User: What surface does this nanobody cover on its target, an SDR family NAD(P)-dependent oxidoreductase from Gammaproteobacteria?

Target: MILFGKKDQPSRNAYAVVTGAGSGIGRSFAVELAKRGGSVVCADINLEAAEETVTLLEQQGAKAFAMRCDVGDAEQVNHLAETAEILFGHPVTLVINNA

Starting nanobody: EVQLVESGGGLVQAGDSLRLSCTASGRTSSFSTRAWFRQAPGKEREFVSVIRLRTGRTDYADSVRGRFSISADSAKNTVYLQMNSLKPEDTAVYYCAVYEFAGRYARYYEGLAAHWGQGTQVTVSS

Predicted starting complex, target first:
Amino acid sequence: MILFGKKDQPSRNAYAVVTGAGSGIGRSFAVELAKRGGSVVCADINLEAAEETVTLLEQQGAKAFAMRCDVGDAEQVNHLAETAEILFGHPVTLVINNA
Amino acid sequence: EVQLVESGGGLVQAGDSLRLSCTASGRTSSFSTRAWFRQAPGKEREFVSVIRLRTGRTDYADSVRGRFSISADSAKNTVYLQMNSLKPEDTAVYYCAVYEFAGRYARYYEGLAAHWGQGTQVTVSS
């Protein structure tokens, strides 16, 4: 699922956070964002799964980061957002709330 | 909770070697990256080395590259810092840290560490 916000070509050169990125549709979003020139934080409650996704992105030459996040925990979600901006060195431009 | 315990510090002579250990206990499933930092008297804490546990990939501060080596023993939940060719400027309290993120291009800023150990003193006399 792609969140509204920057709907017109939001996936090109994005600084994106994808939740539920460790498998399934979330992983597919992360891979596609990387193919479109994006930098991606792959978040999942299962950190190992998020790291698997990051390995795929890194094999494409993308700047990607894995992070554990339980989207049911507001403090973890805020921490994810803050950490992502520091890791990017740029504000987040796209959020895919797939979890 | 996560506890980090460093050990292996001590007083050595310039040119000697020393191996530090950092053993983690508690819930470690959220952490994919272990790092060493150090703080000399009157200075800010600085990055020394990092290891990504899943891949074994490592990185080092330029000041220690070629002299220090980080490794992990997953069975013991322990990370080591082998310090060779020690110099007086390596004198510091050495701290172990863990991070909740990993990536090839990650920058392991002090303020992003999730947990810290208590530190172990290394003193290198000339």

Reply: It covers a strand and the helices beside it. One target helix presents Leu47 and the acidic Glu48, Glu51 and Glu58. The strand runs from Ala64 to Arg68, and its Phe65 and Met67 form a hydrophobic patch with Ile86 and Leu87 of another helix. The binder's CDR1 and CDR2 loops face the acidic helix, while CDR3 reaches across the strand.

Every structure and effect here comes from computing and comparing interfaces, not from measurement. Numbering is sequential along each chain, rather than by an antibody scheme. Each variant is compared with the reference, the best design so far.

User: I was wondering whether p.Arg54Ser makes this a weaker binder.

Reply: Yes, it is predicted to be weaker. In CDR2, Arg54 lies against target Glu51, forms a salt bridge with it and hydrogen-bonds to target Thr55. Serine offers only a hydrogen bond to Glu51, and is probably too small to cover this part of the helix.

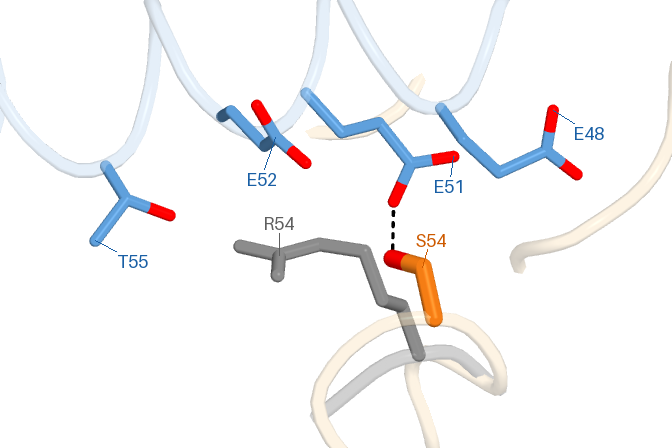
The p.Arg54Ser swap near target Glu48, Glu51 and Thr55, with the old side chain gray, the new one orange and target residues blue. In every panel, a dashed line is a polar contact in that particular model; the text goes by what most predictions agree on, which may be fewer bonds.

User: p.Leu112His: good idea or bad idea for binding?

Reply: Bad idea; predicted binding drops. Leucine and histidine at this CDR3 position both rest against target Ile86, so the contacts alone do not explain it. The more polar histidine may be a poorer partner for that hydrocarbon side chain.

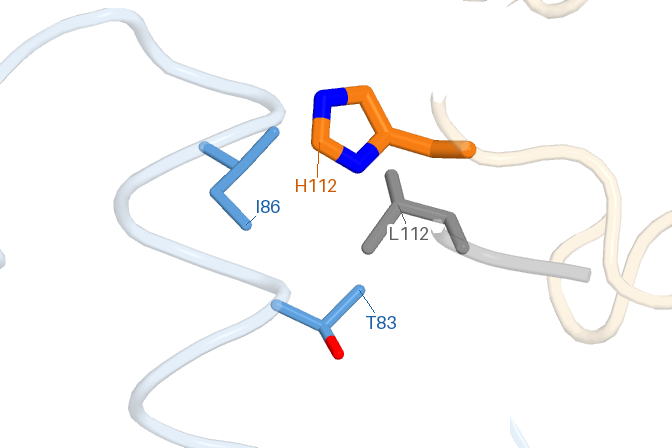
The p.Leu112His swap with target Thr83 and Ile86.

User: Does p.Ser32Asn improve binding, or is it a liability?

Reply: Neither; it is modelled as neutral. Asparagine in CDR1 keeps serine's contact with target Leu47 and its hydrogen bond to target Glu51. Binder Arg54 loses its salt bridge to Glu51 without evident net cost. The reference keeps serine.

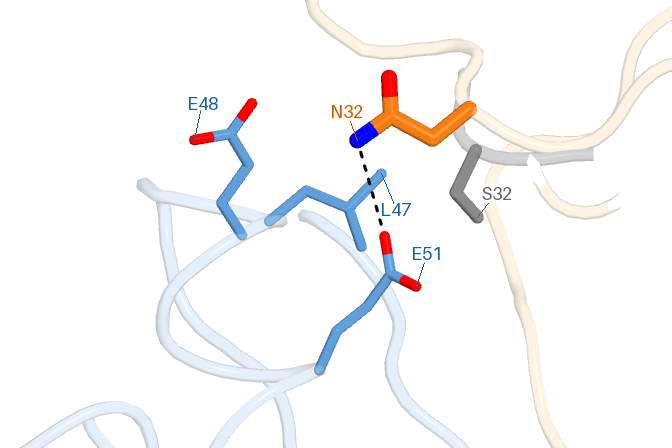
The p.Ser32Asn swap with target Leu47, Glu48 and Glu51.

User: Is p.Glu100His deleterious to binding?

Reply: Yes, severely so in the prediction. Glu100 in CDR3 hydrogen-bonds to target His79, whereas histidine loses that bond and only grazes target Ala66, Met67 and Arg68. The carboxylate seems to supply a well-placed acceptor that the ring cannot match.

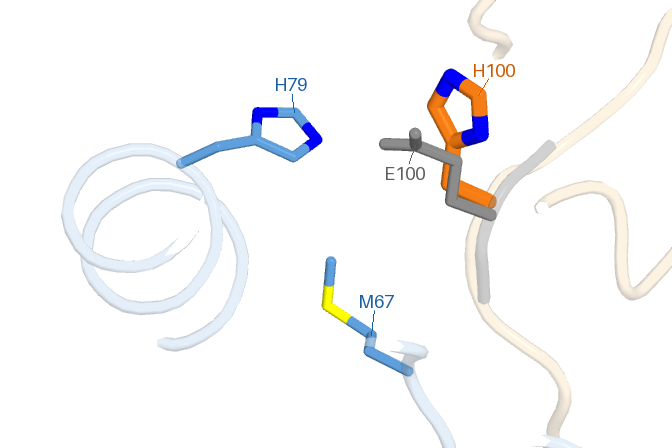
The p.Glu100His swap with target Met67 and His79.

User: How would p.Tyr105Ile change engagement with the target?

Reply: It leaves computed engagement about the same and is not kept. Tyr105 in CDR3 leans on target Lys63 and Phe65, while isoleucine merely brushes target Phe65 and Leu87. Close packing here appears to contribute little.

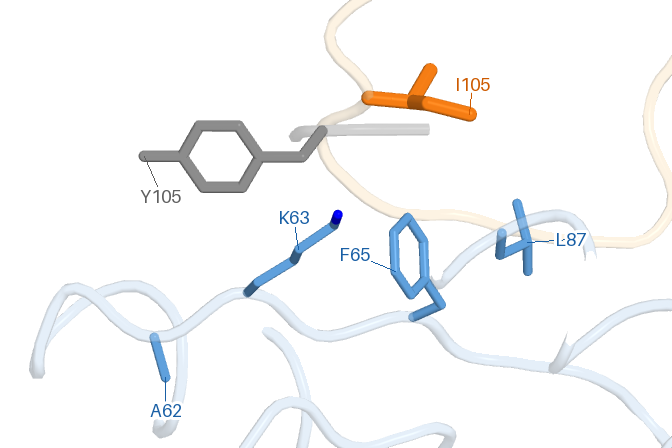
The p.Tyr105Ile swap with target Lys63, Phe65 and Leu87.

User: What happens to affinity when p.Tyr105Phe is introduced?

Reply: Predicted affinity holds steady. Phenylalanine stays against target Lys63 but gives up tyrosine's packing with target Phe65. Both that contact and the hydroxyl look dispensable, and the starting design remains the reference.

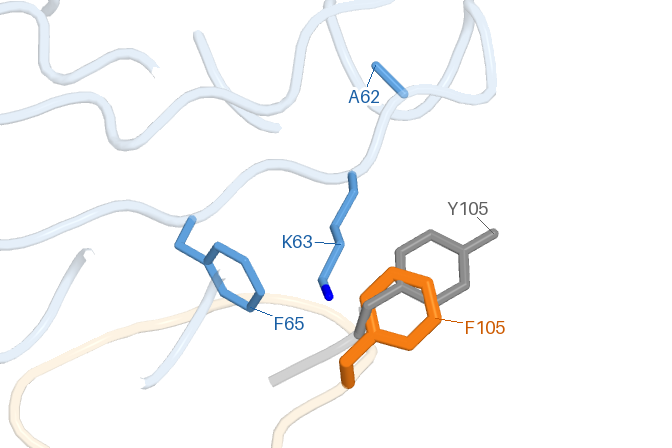
The p.Tyr105Phe swap with target Lys63 and Phe65.

User: Might p.Gly103Phe make the binder weaker?

Reply: Yes, far weaker by prediction. Gly103 in CDR3 sits in light contact with target Glu58, Ala64 and Phe65. With phenylalanine, the binder cannot be placed reliably, so there are no new contacts to interpret. The loop may need glycine's small size or backbone freedom.

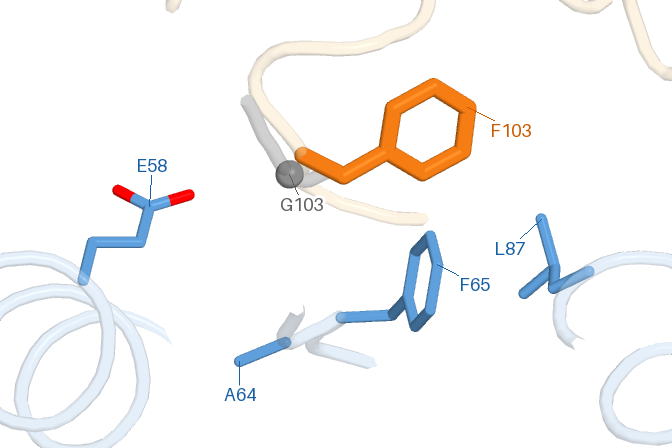
The p.Gly103Phe swap with target Glu58, Ala64 and Phe65.

User: And p.Glu100Tyr, good idea or bad?

Reply: Bad idea; binding is expected to drop. Tyrosine skims target Ala66 and Met67 without replacing glutamate's bond to target His79, and binder Ser32 loses its hydrogen bond to target Glu51. As with histidine, a ring seems a poor substitute for the carboxylate.

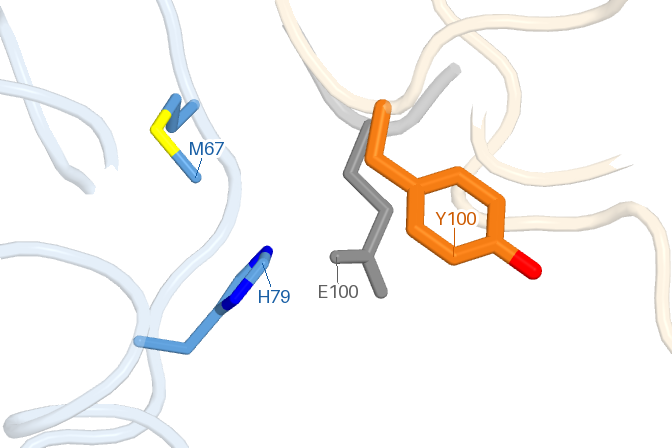
The p.Glu100Tyr swap with target Met67 and His79.

User: Is p.Ser32Ile + p.Ala102Phe an improvement or a liability?

Reply: It is a large predicted liability. Isoleucine keeps serine's contact with target Leu47 but cannot hydrogen-bond to target Glu51. In CDR3, phenylalanine retains alanine's backbone hydrogen bond with target Ala66 but loses its packing against Glu51, as does binder Arg54. Added bulk may disturb the fit against the helix, though neither swap can be blamed alone.

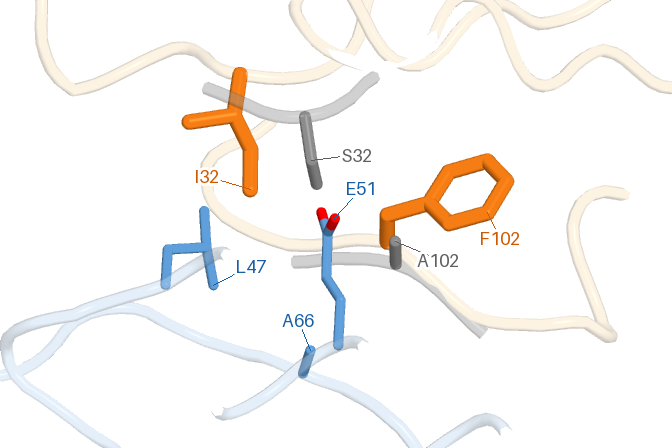
The p.Ser32Ile + p.Ala102Phe swaps with target Leu47, Glu51 and Ala66.

User: Is p.Ser32Ala deleterious?

Reply: No, it is predicted to be advantageous, and this variant becomes the reference. Alanine gives up serine's hydrogen bond to target Glu51 and only lightly touches target Leu47, so the contacts do not explain the gain. Since asparagine keeps that bond without benefit, a small nonpolar residue may simply suit the spot beside Leu47.

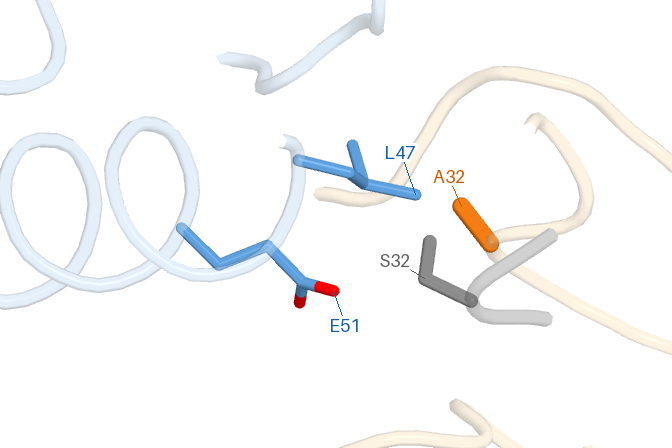
The p.Ser32Ala swap with target Leu47 and Glu51.

User: With Ala32 carried forward, how would p.Phe101Leu change engagement?

Reply: It greatly weakens modelled engagement. In the reference, CDR3's Phe101 nestles against target Met67, Thr83 and Leu87, which leucine scarcely reaches. Binder Ser30 also loses contact with target Arg68. Binder Ala102 and Leu112 gain packing with target Glu51 and Leu87 respectively, but that does not compensate. The patch apparently needs the reach of an aromatic ring as well as hydrophobicity.

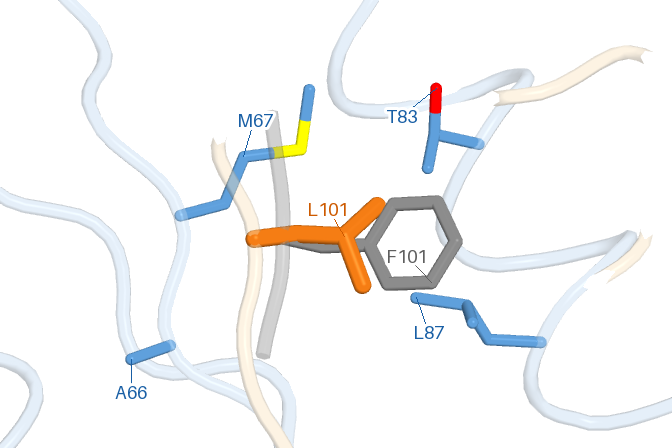
The p.Phe101Leu swap with target Met67, Thr83 and Leu87.

User: What happens to affinity with p.Phe101Tyr + p.Leu112Gly?

Reply: Computed affinity holds about steady, so neither swap is kept. Tyrosine preserves the ring's packing with target Thr83 and Leu87, though not Met67, while glycine loses leucine's contact with target Ile86. This fits a need for an aromatic at binder position 101, and suggests that histidine's cost at 112 involves more than removing leucine. The two swaps could also be offsetting each other.

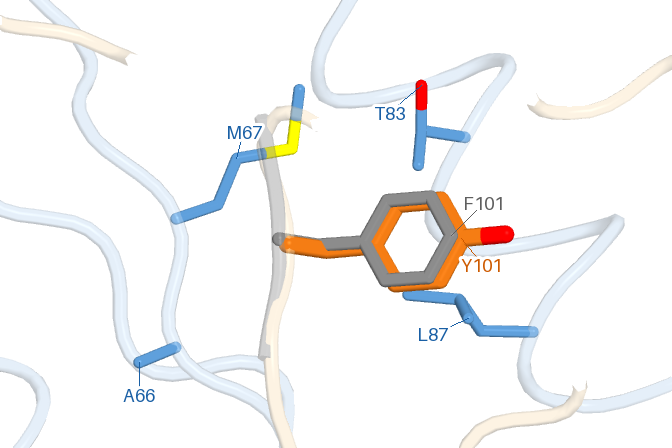
The p.Phe101Tyr swap with target Met67, Thr83 and Leu87.

User: Can you tell me whether p.Phe31Val + p.Gly111Gln gives a weaker binder?

Reply: Not weaker; predicted to be stronger, in fact, and both swaps join Ala32 in the reference. In CDR1, valine only grazes target Leu47, as phenylalanine does. In CDR3, Gly111 has no lasting contact, whereas glutamine settles against target Ile86.

Elsewhere, binder Tyr109 gains a hydrogen bond to the backbone of target Leu87, and binder Ala102 gains packing with target Glu51. Binder Phe101 trades target Thr83 for Phe65, which binder Ala106 leaves. A better-seated CDR3 is a plausible explanation, but no variant separates the two swaps.

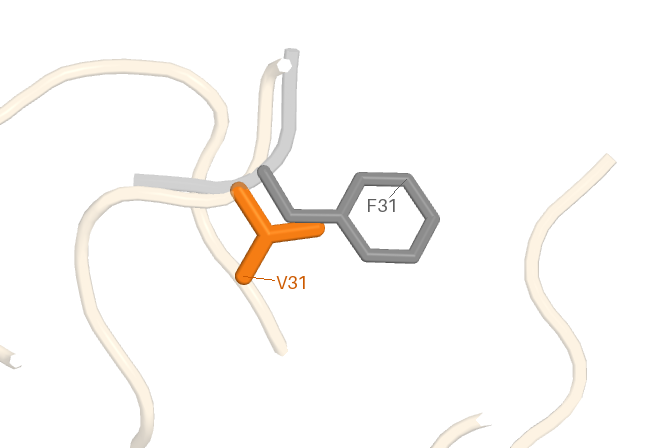
The p.Phe31Val swap, with no target residue near enough to be drawn.

User: p.Arg54Ile: good idea or bad idea?

Reply: Good idea; predicted affinity rises, and Ile54 enters the reference. Arginine at this stage lies against target Glu48 and Glu51, forming a salt bridge with the latter. Isoleucine sacrifices the bridge, keeps the packing and extends it to target Leu47. Set beside the serine variant, this suggests that covering the helix matters more here than charge. Even glutamates have hydrocarbon stems on which a nonpolar side chain can rest.

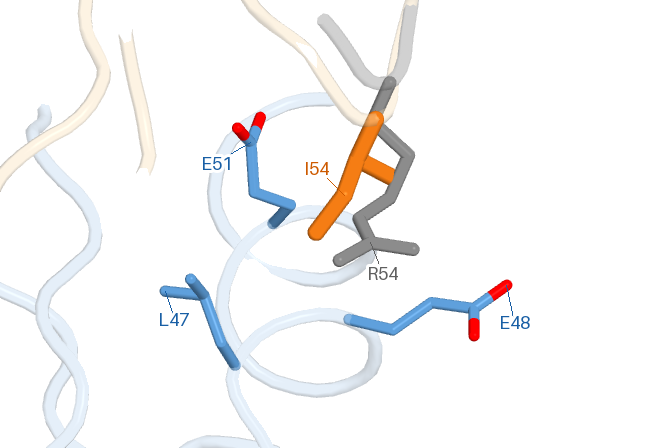
The p.Arg54Ile swap with target Leu47, Glu48 and Glu51.

User: Does p.Tyr105Pro help binding, or is it a liability?

Reply: Neither; the prediction is neutral, and tyrosine stays. Proline contacts target Phe65 where tyrosine contacts target Lys63, and binder Tyr109 loses both its packing and its hydrogen bond with target Leu87. Position 105 again looks tolerant, and those Tyr109 contacts may not be essential.

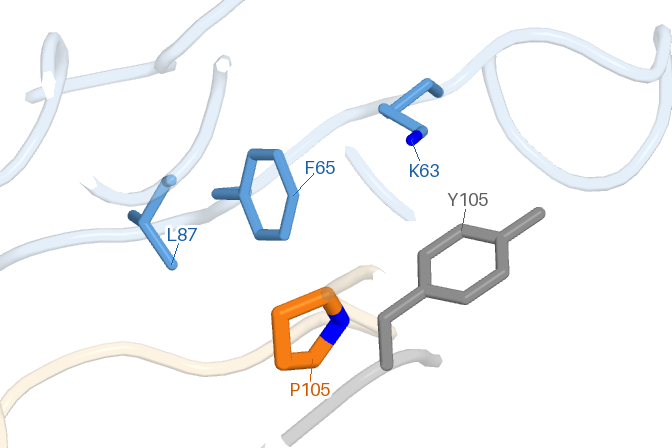
The p.Tyr105Pro swap with target Lys63, Phe65 and Leu87.

User: Is p.Ser30Phe + p.Phe101Ser deleterious to binding?

Reply: Yes, the predicted loss is large. In CDR1, Ser30 only brushes target Leu47 and Arg68, while phenylalanine lies against target Arg68 and Gln76. At binder position 101, serine hydrogen-bonds to the backbone of target Ala66 but abandons the ring's packing with target Phe65, Met67 and Leu87. Binder Leu112 also loses target Thr83. Given the p.Phe101Leu result, the missing ring is the likelier cause, although this variant does not isolate it.

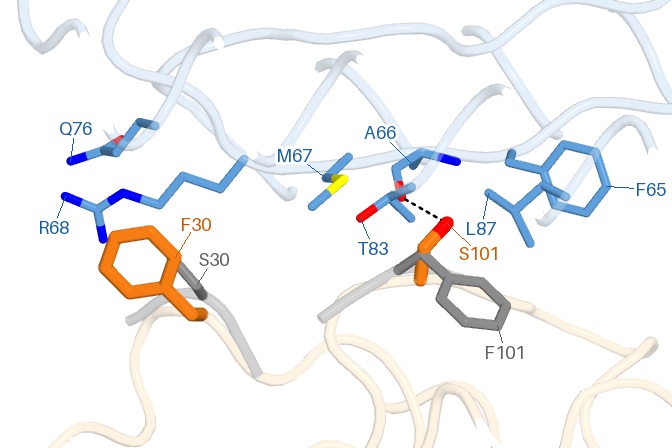
The p.Ser30Phe + p.Phe101Ser swaps with target Phe65, Ala66, Met67, Arg68, Gln76 and Leu87.

User: How would p.Arg52Tyr change engagement?

Reply: It sharply weakens predicted engagement. Arg52 in CDR2 forms salt bridges with target Glu51 and Glu58, whereas tyrosine makes only glancing contact with Glu51. Binder Arg104 gains a bridge to Glu58, which does not make up the loss. A long, positively charged side chain seems to suit the space between these acids.

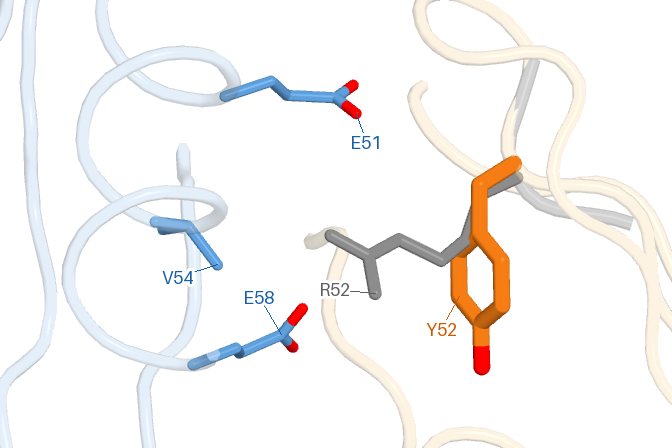
The p.Arg52Tyr swap with target Glu51, Val54 and Glu58.

User: Which design comes out best overall?

Reply: The one carrying p.Phe31Val + p.Ser32Ala + p.Arg54Ile + p.Gly111Gln. It is predicted to bind far better than the start, and its interface is modelled with confidence, though whether it really binds is unknown.

Final nanobody: EVQLVESGGGLVQAGDSLRLSCTASGRTSSVATRAWFRQAPGKEREFVSVIRLITGRTDYADSVRGRFSISADSAKNTVYLQMNSLKPEDTAVYYCAVYEFAGRYARYYEQLAAHWGQGTQVTVSS

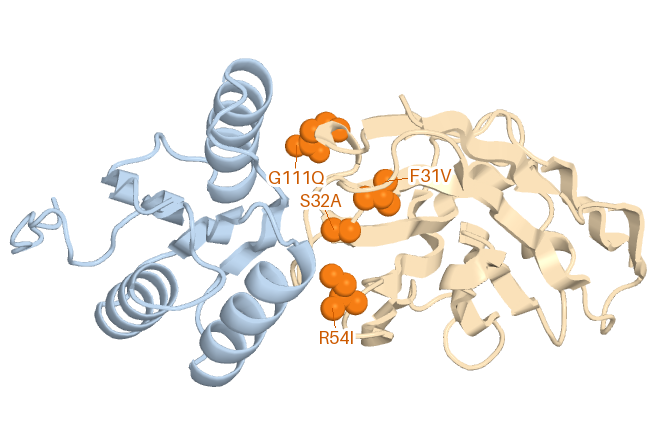
The whole final complex, with the target pale blue, the binder pale orange and the side chains that differ from the start as orange spheres.

User: What does this target want from a binder?

Reply: Along the strand and hydrophobic patch, the predictions favor an aromatic at binder position 101 against target Phe65, Met67 and Leu87, and glutamate at 100 for target His79. They favor glycine at binder position 103 and, less certainly, alanine at 102, whose backbone pairs with target Ala66. Binder Tyr109 and Leu112 cover target Ile86 and Leu87, while binder Gln111 and Val31 are supported only as a pair.

On the acidic helix, they favor arginine at binder position 52, bridging target Glu51 and Glu58. Binder Arg57 also pairs with Glu58 but is untested. Toward target Leu47 the preference turns nonpolar, with a small alanine at binder position 32 and a larger isoleucine at 54.

Binder position 105 accepts varied side chains without predicted gain. The binder changes to avoid, on these predictions, are removing the ring at 101, putting a ring at 52, 100 or 103, shrinking 54 to serine and placing histidine at 112.